# Nanobody variants against ribosomal protein eS24

The target is small ribosomal subunit protein eS24 from the TACK group.

Target sequence: MMLMQYQVKVLRDVENKVLNRRELILRIHHANTRTPTRAEVRELASSMFSAPQNLIVVRSLKTITGTNVTEAHVHIYRDEKTLEEVEPKHVKIRNFGKREEEKEEGKRAEKKGRK

Starting nanobody, numbered sequentially along the chain: QVQLVETGGGLVQPGGSLRLSCTASGFTFSLASMRWVRQAPGKGLEWLSGISVYNNRTTYADSVKGRFTISRDNAKNTLYLQMNSLQPDDTAVYFCAAGTVRRLGPDELLPEGEYWGQGTQVTVSS

Co-folded model of the target and the binder:
Amino acid sequence: MMLMQYQVKVLRDVENKVLNRRELILRIHHANTRTPTRAEVRELASSMFSAPQNLIVVRSLKTITGTNVTEAHVHIYRDEKTLEEVEPKHVKIRNFGKREEEKEEGKRAEKKGRK
Amino acid sequence: QVQLVETGGGLVQPGGSLRLSCTASGFTFSLASMRWVRQAPGKGLEWLSGISVYNNRTTYADSVKGRFTISRDNAKNTLYLQMNSLQPDDTAVYFCAAGTVRRLGPDELLPEGEYWGQGTQVTVSS
């Protein structure tokens, strides 16, 4: 269990009408905590921008060396179909991967042995 | 004590309209991203629409765009969903949800918590 506090500054927020997605650049200050993961950035963006996590993709995540500051490039889609068609497979794997897909299956699956 | 209470659900004929309300208390309403999510019988949660706390932008899922309109009245701490052209597959429990923040500056936010209402039933049937 971790308490996580991230201060987020929105550096860029634009609509890409050709690709039908919202494109964000976020600066995340993570003093007194670890560098955020892609999953944590999706959770932050879901909360801040009112979008479901399965429609949010972290395109890149770079921590500035020697700082508690990470810059995230984030895409938000309007539906899963557009995300699947537009986002490159390697980016989808980094965001949802086999472990990310397994986590989604685990939340949806009501298999016994999970409370 | 954070509360979100949905009202306005009911039975409506195909092609009809309903307006849902979500009255909020226990947090500063203007410091929350607000959203509507539904769950049809036997289905998972489907995000429908939201208003971002960052810049008050509204967004819609393609399945409801053009038919549903999200809005809010900060003076009344109330979020709305106007639903038009309802079809039987819009039958679901509709939930209001909030993601709260602390605002540190115009472009700087500290996300804090997520809260859900109990839901209101909408049934579209002849």

All structures and effects on binding are a model's predictions, plausible perhaps, but not measured.

Round 1. Asp107→Thr in CDR3 is predicted to weaken binding relative to the starting design, which remains the reference. Asp107 makes a backbone-to-backbone hydrogen bond with target Val10, whereas the variant cannot be placed reliably on the target. Threonine has the same backbone groups, so the cause may be indirect, perhaps a change in the loop's preferred shape.

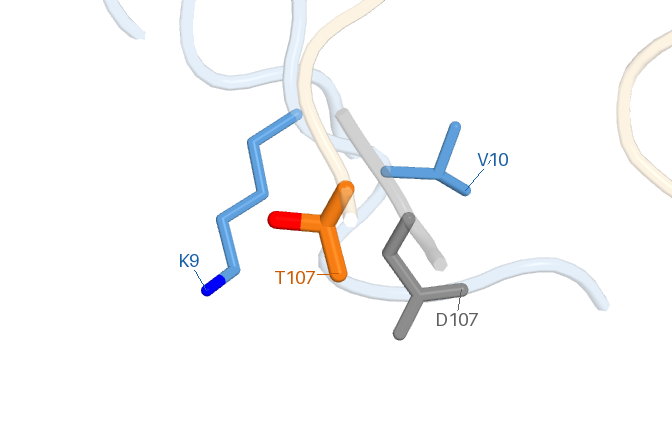
Asp107→Thr laid onto the reference pose near target Lys9 and Val10, with the old side chain gray, the new one orange and target residues blue. These views use one predicted model apiece and draw its polar contacts as dashes; the text counts only contacts that most of the models share.

Round 2. Leu109→Tyr in CDR3 scores about level with the reference and is not carried forward. Tyrosine keeps both the backbone hydrogen bond to target Val8 and the contact with target Met48. Elsewhere, binder Ser33, Ile51 and Ser52 lose hydrogen bonds to target Ser47, Ser50 and Met48, respectively, which may offset any benefit from the ring.

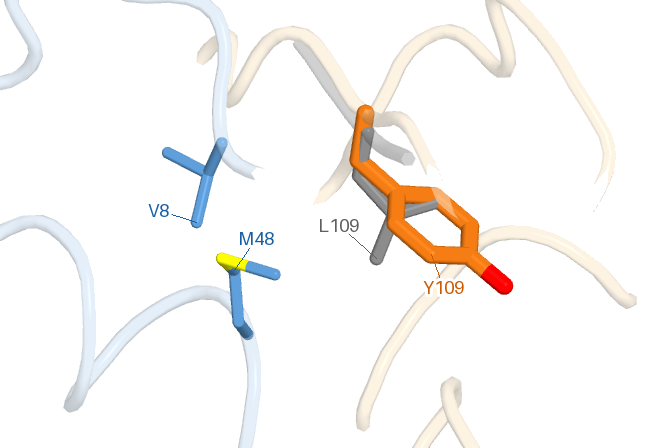
Leu109→Tyr beside target Val8 and Met48.

Round 3. Arg35→Glu/Tyr54→Phe/Glu108→Tyr, one replacement in each CDR, is expected to reduce affinity and is dropped. In the reference, Arg35 hydrogen-bonds to the backbone of target Ser46, Tyr54 lies against target Val10, Asp13 and Phe49, and Glu108 only grazes target residues 7 to 9. The variant has no dependable binding mode, and this round alone cannot apportion the blame.

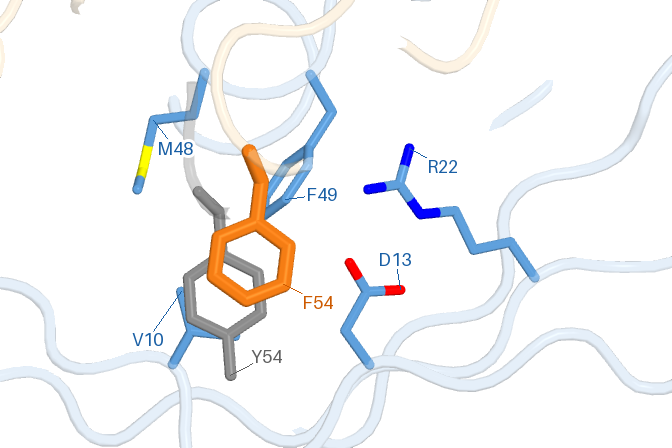
The Tyr54→Phe part of the round, with target Val10, Asp13 and Phe49.

Round 4. Tyr54→Phe alone also scores below the reference, so tyrosine stays. Phenylalanine keeps the ring that meets target Val10, Asp13 and Phe49, yet the binder's placement becomes uncertain. The hydroxyl may suit the polar surroundings of target Asp13, although the modelled contacts show no hydrogen bond to explain the loss.

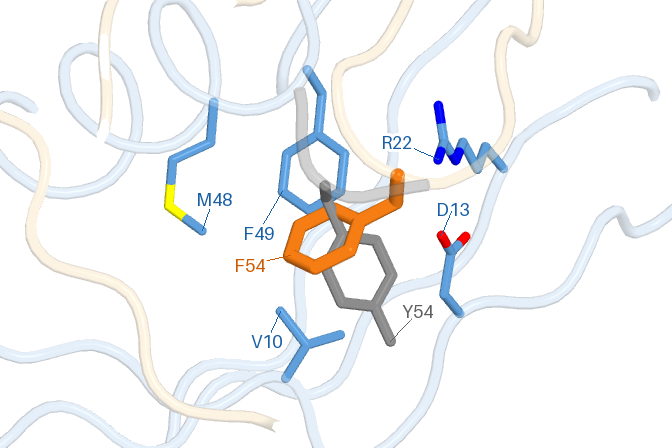
Tyr54→Phe among target Val10, Asp13, Arg22, Met48 and Phe49.

Round 5. With Gly50→Tyr/Leu109→Asp/Leu110→Ile, binding is predicted to weaken, and the reference stands. Gly50 in CDR2 sits just within reach of target Ser50, while in CDR3 Leu109 covers target Met48 and Leu110 runs along target Gln5, Tyr6 and Gln7. No convincing complex emerges for the variant. Crowding at binder position 50 or a charge against the target methionine could be responsible, but neither is isolated.

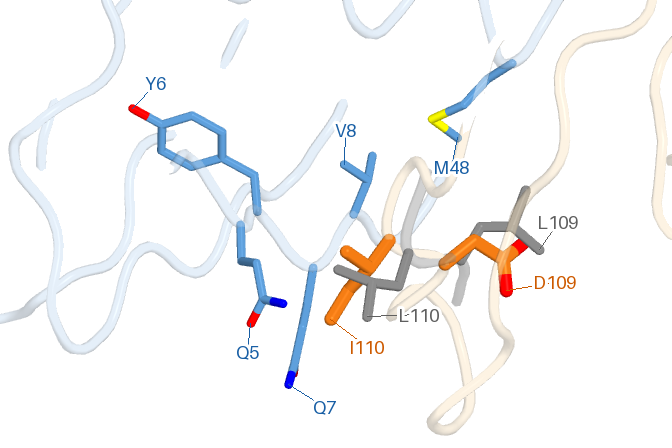
Leu109→Asp/Leu110→Ile laid onto the reference pose, with target Gln5 to Val8 and Met48.

Round 6. Ser33→Met in CDR1 scores below the reference and is set aside. Serine hydrogen-bonds to the backbone of target Ser47 and Met48 at the end of a helix, and rests against target Ser50. With methionine the pose is unresolved, plausibly because a long side chain without a hydroxyl cannot make this close polar fit.

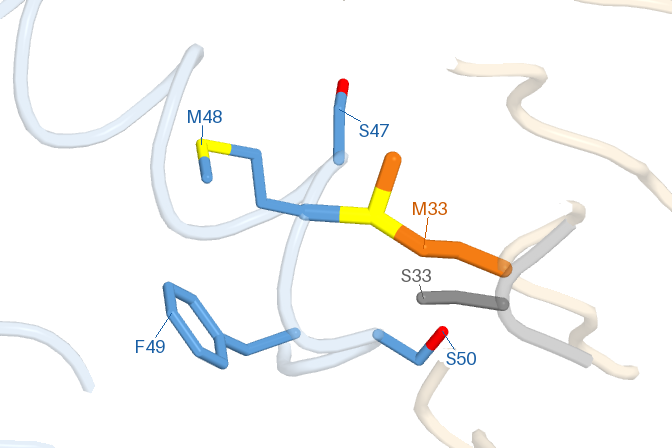
Ser33→Met next to target Ser47, Met48, Phe49 and Ser50.

Round 7. Val101→Phe in CDR3 is predicted to strengthen binding greatly and becomes the reference. Valine makes no consistent contact, whereas phenylalanine reaches target Ser47 and Met48. The gain probably comes from covering this helix surface, since aromatic rings pair well with methionine. Contacts with target Ser50 also shift from binder Ser33, Met34 and Arg35 to binder Ser52 and Thr59, and binder Glu108 now meets target Lys9.

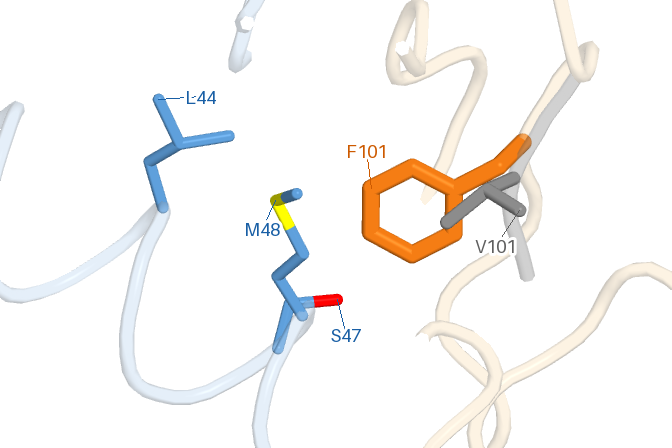
Val101→Phe with target Leu44, Ser47 and Met48.

Round 8. Ser52→Thr in CDR2 is expected to reduce affinity sharply and is not kept. Ser52 hydrogen-bonds to the backbone of target Met48, touches target Phe49 and bonds through its own backbone to target Ser50. Threonine retains a hydroxyl, yet no reliable pose results, suggesting that there is no room for its extra methyl group.

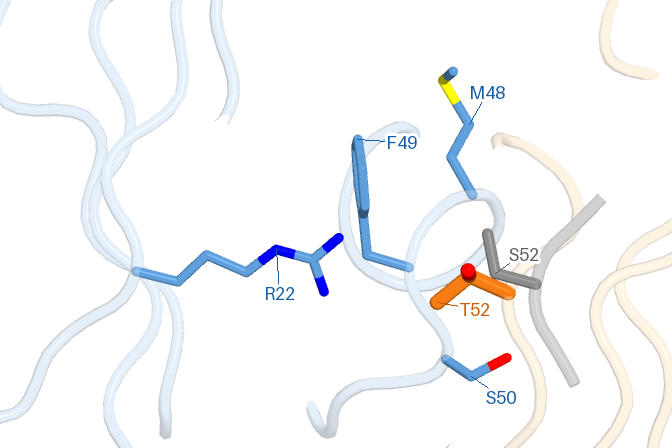
Ser52→Thr near target Arg22, Met48, Phe49 and Ser50.

Round 9. Leu109→Tyr, now alongside binder Phe101, scores above the reference and is carried forward. Position 109 keeps the same target partners, Val8 and Met48, while binder Tyr54 gains contact with target Asp13 and binder Arg57 with target Arg22. The same replacement is neutral in round 2, so its value appears to depend on Phe101, perhaps because the two rings enclose target Met48 together.

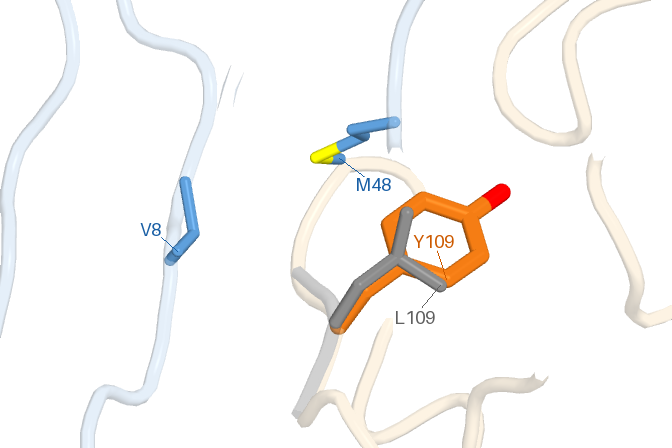
Leu109→Tyr with target Val8 and Met48.

Round 10. Val53→Phe/Thr58→Ala/Glu114→Asp leaves predicted binding about the same, and the reference is retained. In CDR2, Phe53 lies against target Met48, which valine only brushes, and position 58 has no lasting contact either way. In CDR3, the shorter Asp114 loses glutamate's hydrogen bond to target Ser47. Binder Asn55 and Lys65 gain hydrogen bonds elsewhere, so the effects may cancel or may all be small.

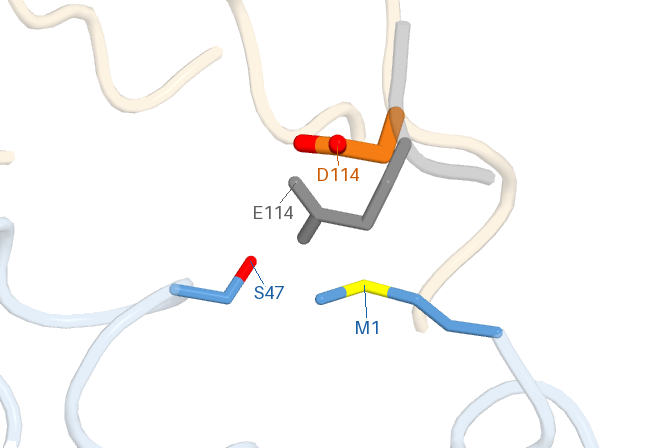
Glu114→Asp near target Met1 and Ser47.

Round 11. Asn55→Arg/Gly99→Asp/Leu110→Gln is expected to enhance affinity and becomes the reference. In CDR3, Asp99 contacts target Met1 and hydrogen-bonds to target Ser47, which glycine hardly reaches, while binder Glu114 gives up its bond to that serine. Gln110 preserves leucine's contact with target Gln7 and adds a hydrogen bond to the backbone of target Met4. In CDR2, Asn55 is marginal to the interface and Arg55 has no steady partner. The new polar contacts are a plausible explanation, but no single replacement can be credited.

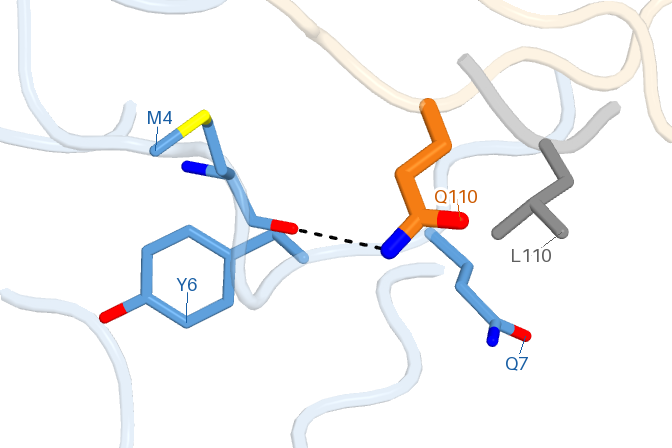
Leu110→Gln beside target Met4, Tyr6 and Gln7.

Round 12. Gly50→Thr in CDR2 scores far below the reference, so glycine stays. Threonine presses against target Ser50, which glycine merely skirts, and binder Ile51 and Ser52 both lose their backbone hydrogen bonds to that residue. The added side chain seems to wedge apart a close backbone fit.

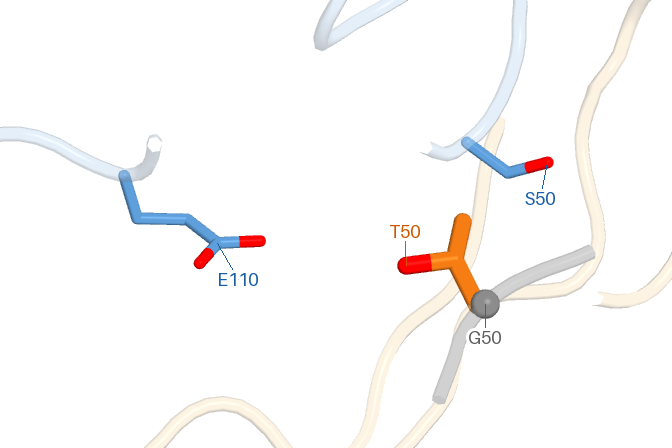
Gly50→Thr with target Ser50 and Glu110.

Round 13. Glu114→Phe in CDR3 makes little difference to expected affinity and is not adopted. Glutamate only grazes target Met1, whereas the ring meets target Gly113 and Arg114 near the C-terminus. That highly charged tail is probably flexible, so contact there may be worth little. Binder Arg57 also switches its salt bridge from target Glu15 to Asp13.

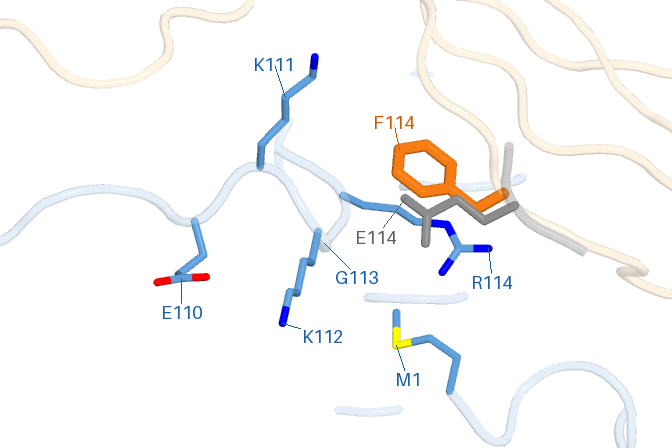
Glu114→Phe with target Met1 and Glu110 to Arg114.

Round 14. Arg57→Pro in CDR2 scores on a par with the reference, which stays in place. Arginine forms a salt bridge with target Glu15 but also lies against the like-charged target Arg22. Proline loses the bridge and scarcely reaches Arg22, so removing an attraction and a repulsion together may leave the balance unchanged.

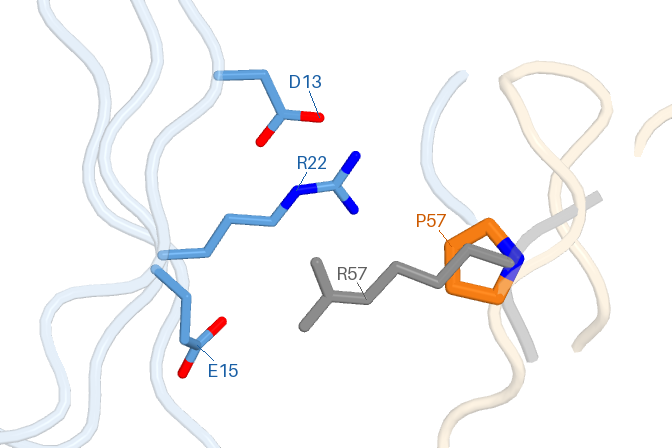
Arg57→Pro near target Asp13, Glu15 and Arg22.

Round 15. Asp99→Thr in CDR3 is predicted to leave binding essentially unchanged, and aspartate is retained. Threonine still touches target Ser47 but loses the hydrogen bond to it and the contact with target Met1. These interactions appear dispensable, though a new contact between binder Tyr54 and target Met48 may compensate.

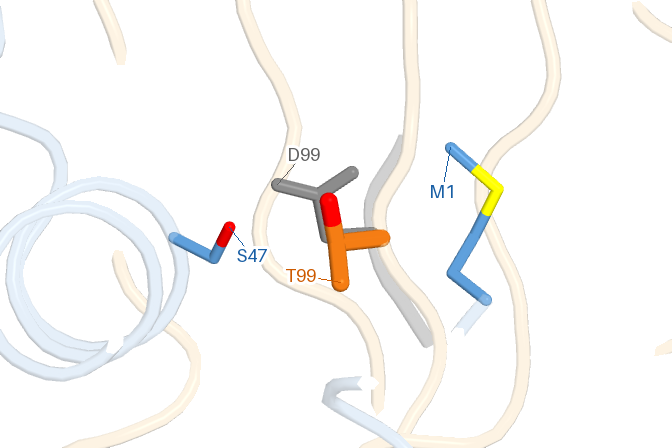
Asp99→Thr beside target Met1 and Ser47.

The best design overall is the reference from round 11, carrying Asn55→Arg/Gly99→Asp/Val101→Phe/Leu109→Tyr/Leu110→Gln. It scores far above the start, and its interface is predicted with confidence.

Final sequence: QVQLVETGGGLVQPGGSLRLSCTASGFTFSLASMRWVRQAPGKGLEWLSGISVYRNRTTYADSVKGRFTISRDNAKNTLYLQMNSLQPDDTAVYFCAADTFRRLGPDEYQPEGEYWGQGTQVTVSS

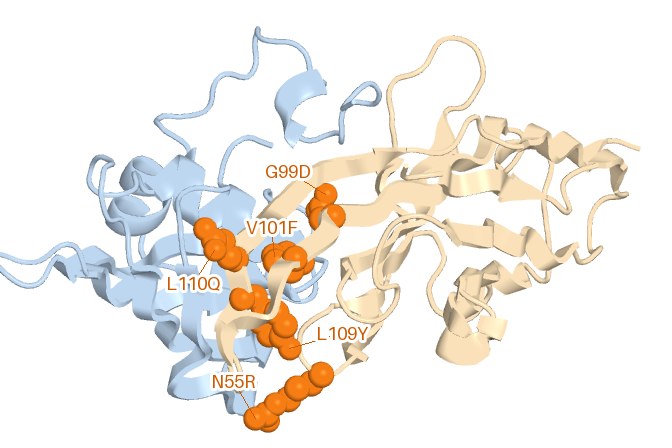
The whole final complex, with the target pale blue, the binder pale orange and side chains that differ from the start as orange spheres.

The predictions favor a binder that covers the target helix around Ser47 and Met48 with aromatic side chains. Binder Phe101 gives the clearest gain, and Tyr109 helps once it is present. CDR3 also holds the target strand at Val8 and Val10 through the backbones of Tyr109 and Asp107, and aspartate is preferred to threonine at 107. Polar side chains at binder positions 99 and 110 fit near target Ser47 and the N-terminus, although their individual benefits are unproven.

Around target Met48 to Ser50, the predictions favor small binder residues: serine at 33 and 52, and glycine at 50. Binder position 54 does better with tyrosine than phenylalanine, while 57, 99 and 114 tolerate the single replacements tried. The main thing to avoid is added bulk near target Ser50, where even one extra methyl group on binder Ser52 is predicted to weaken binding severely.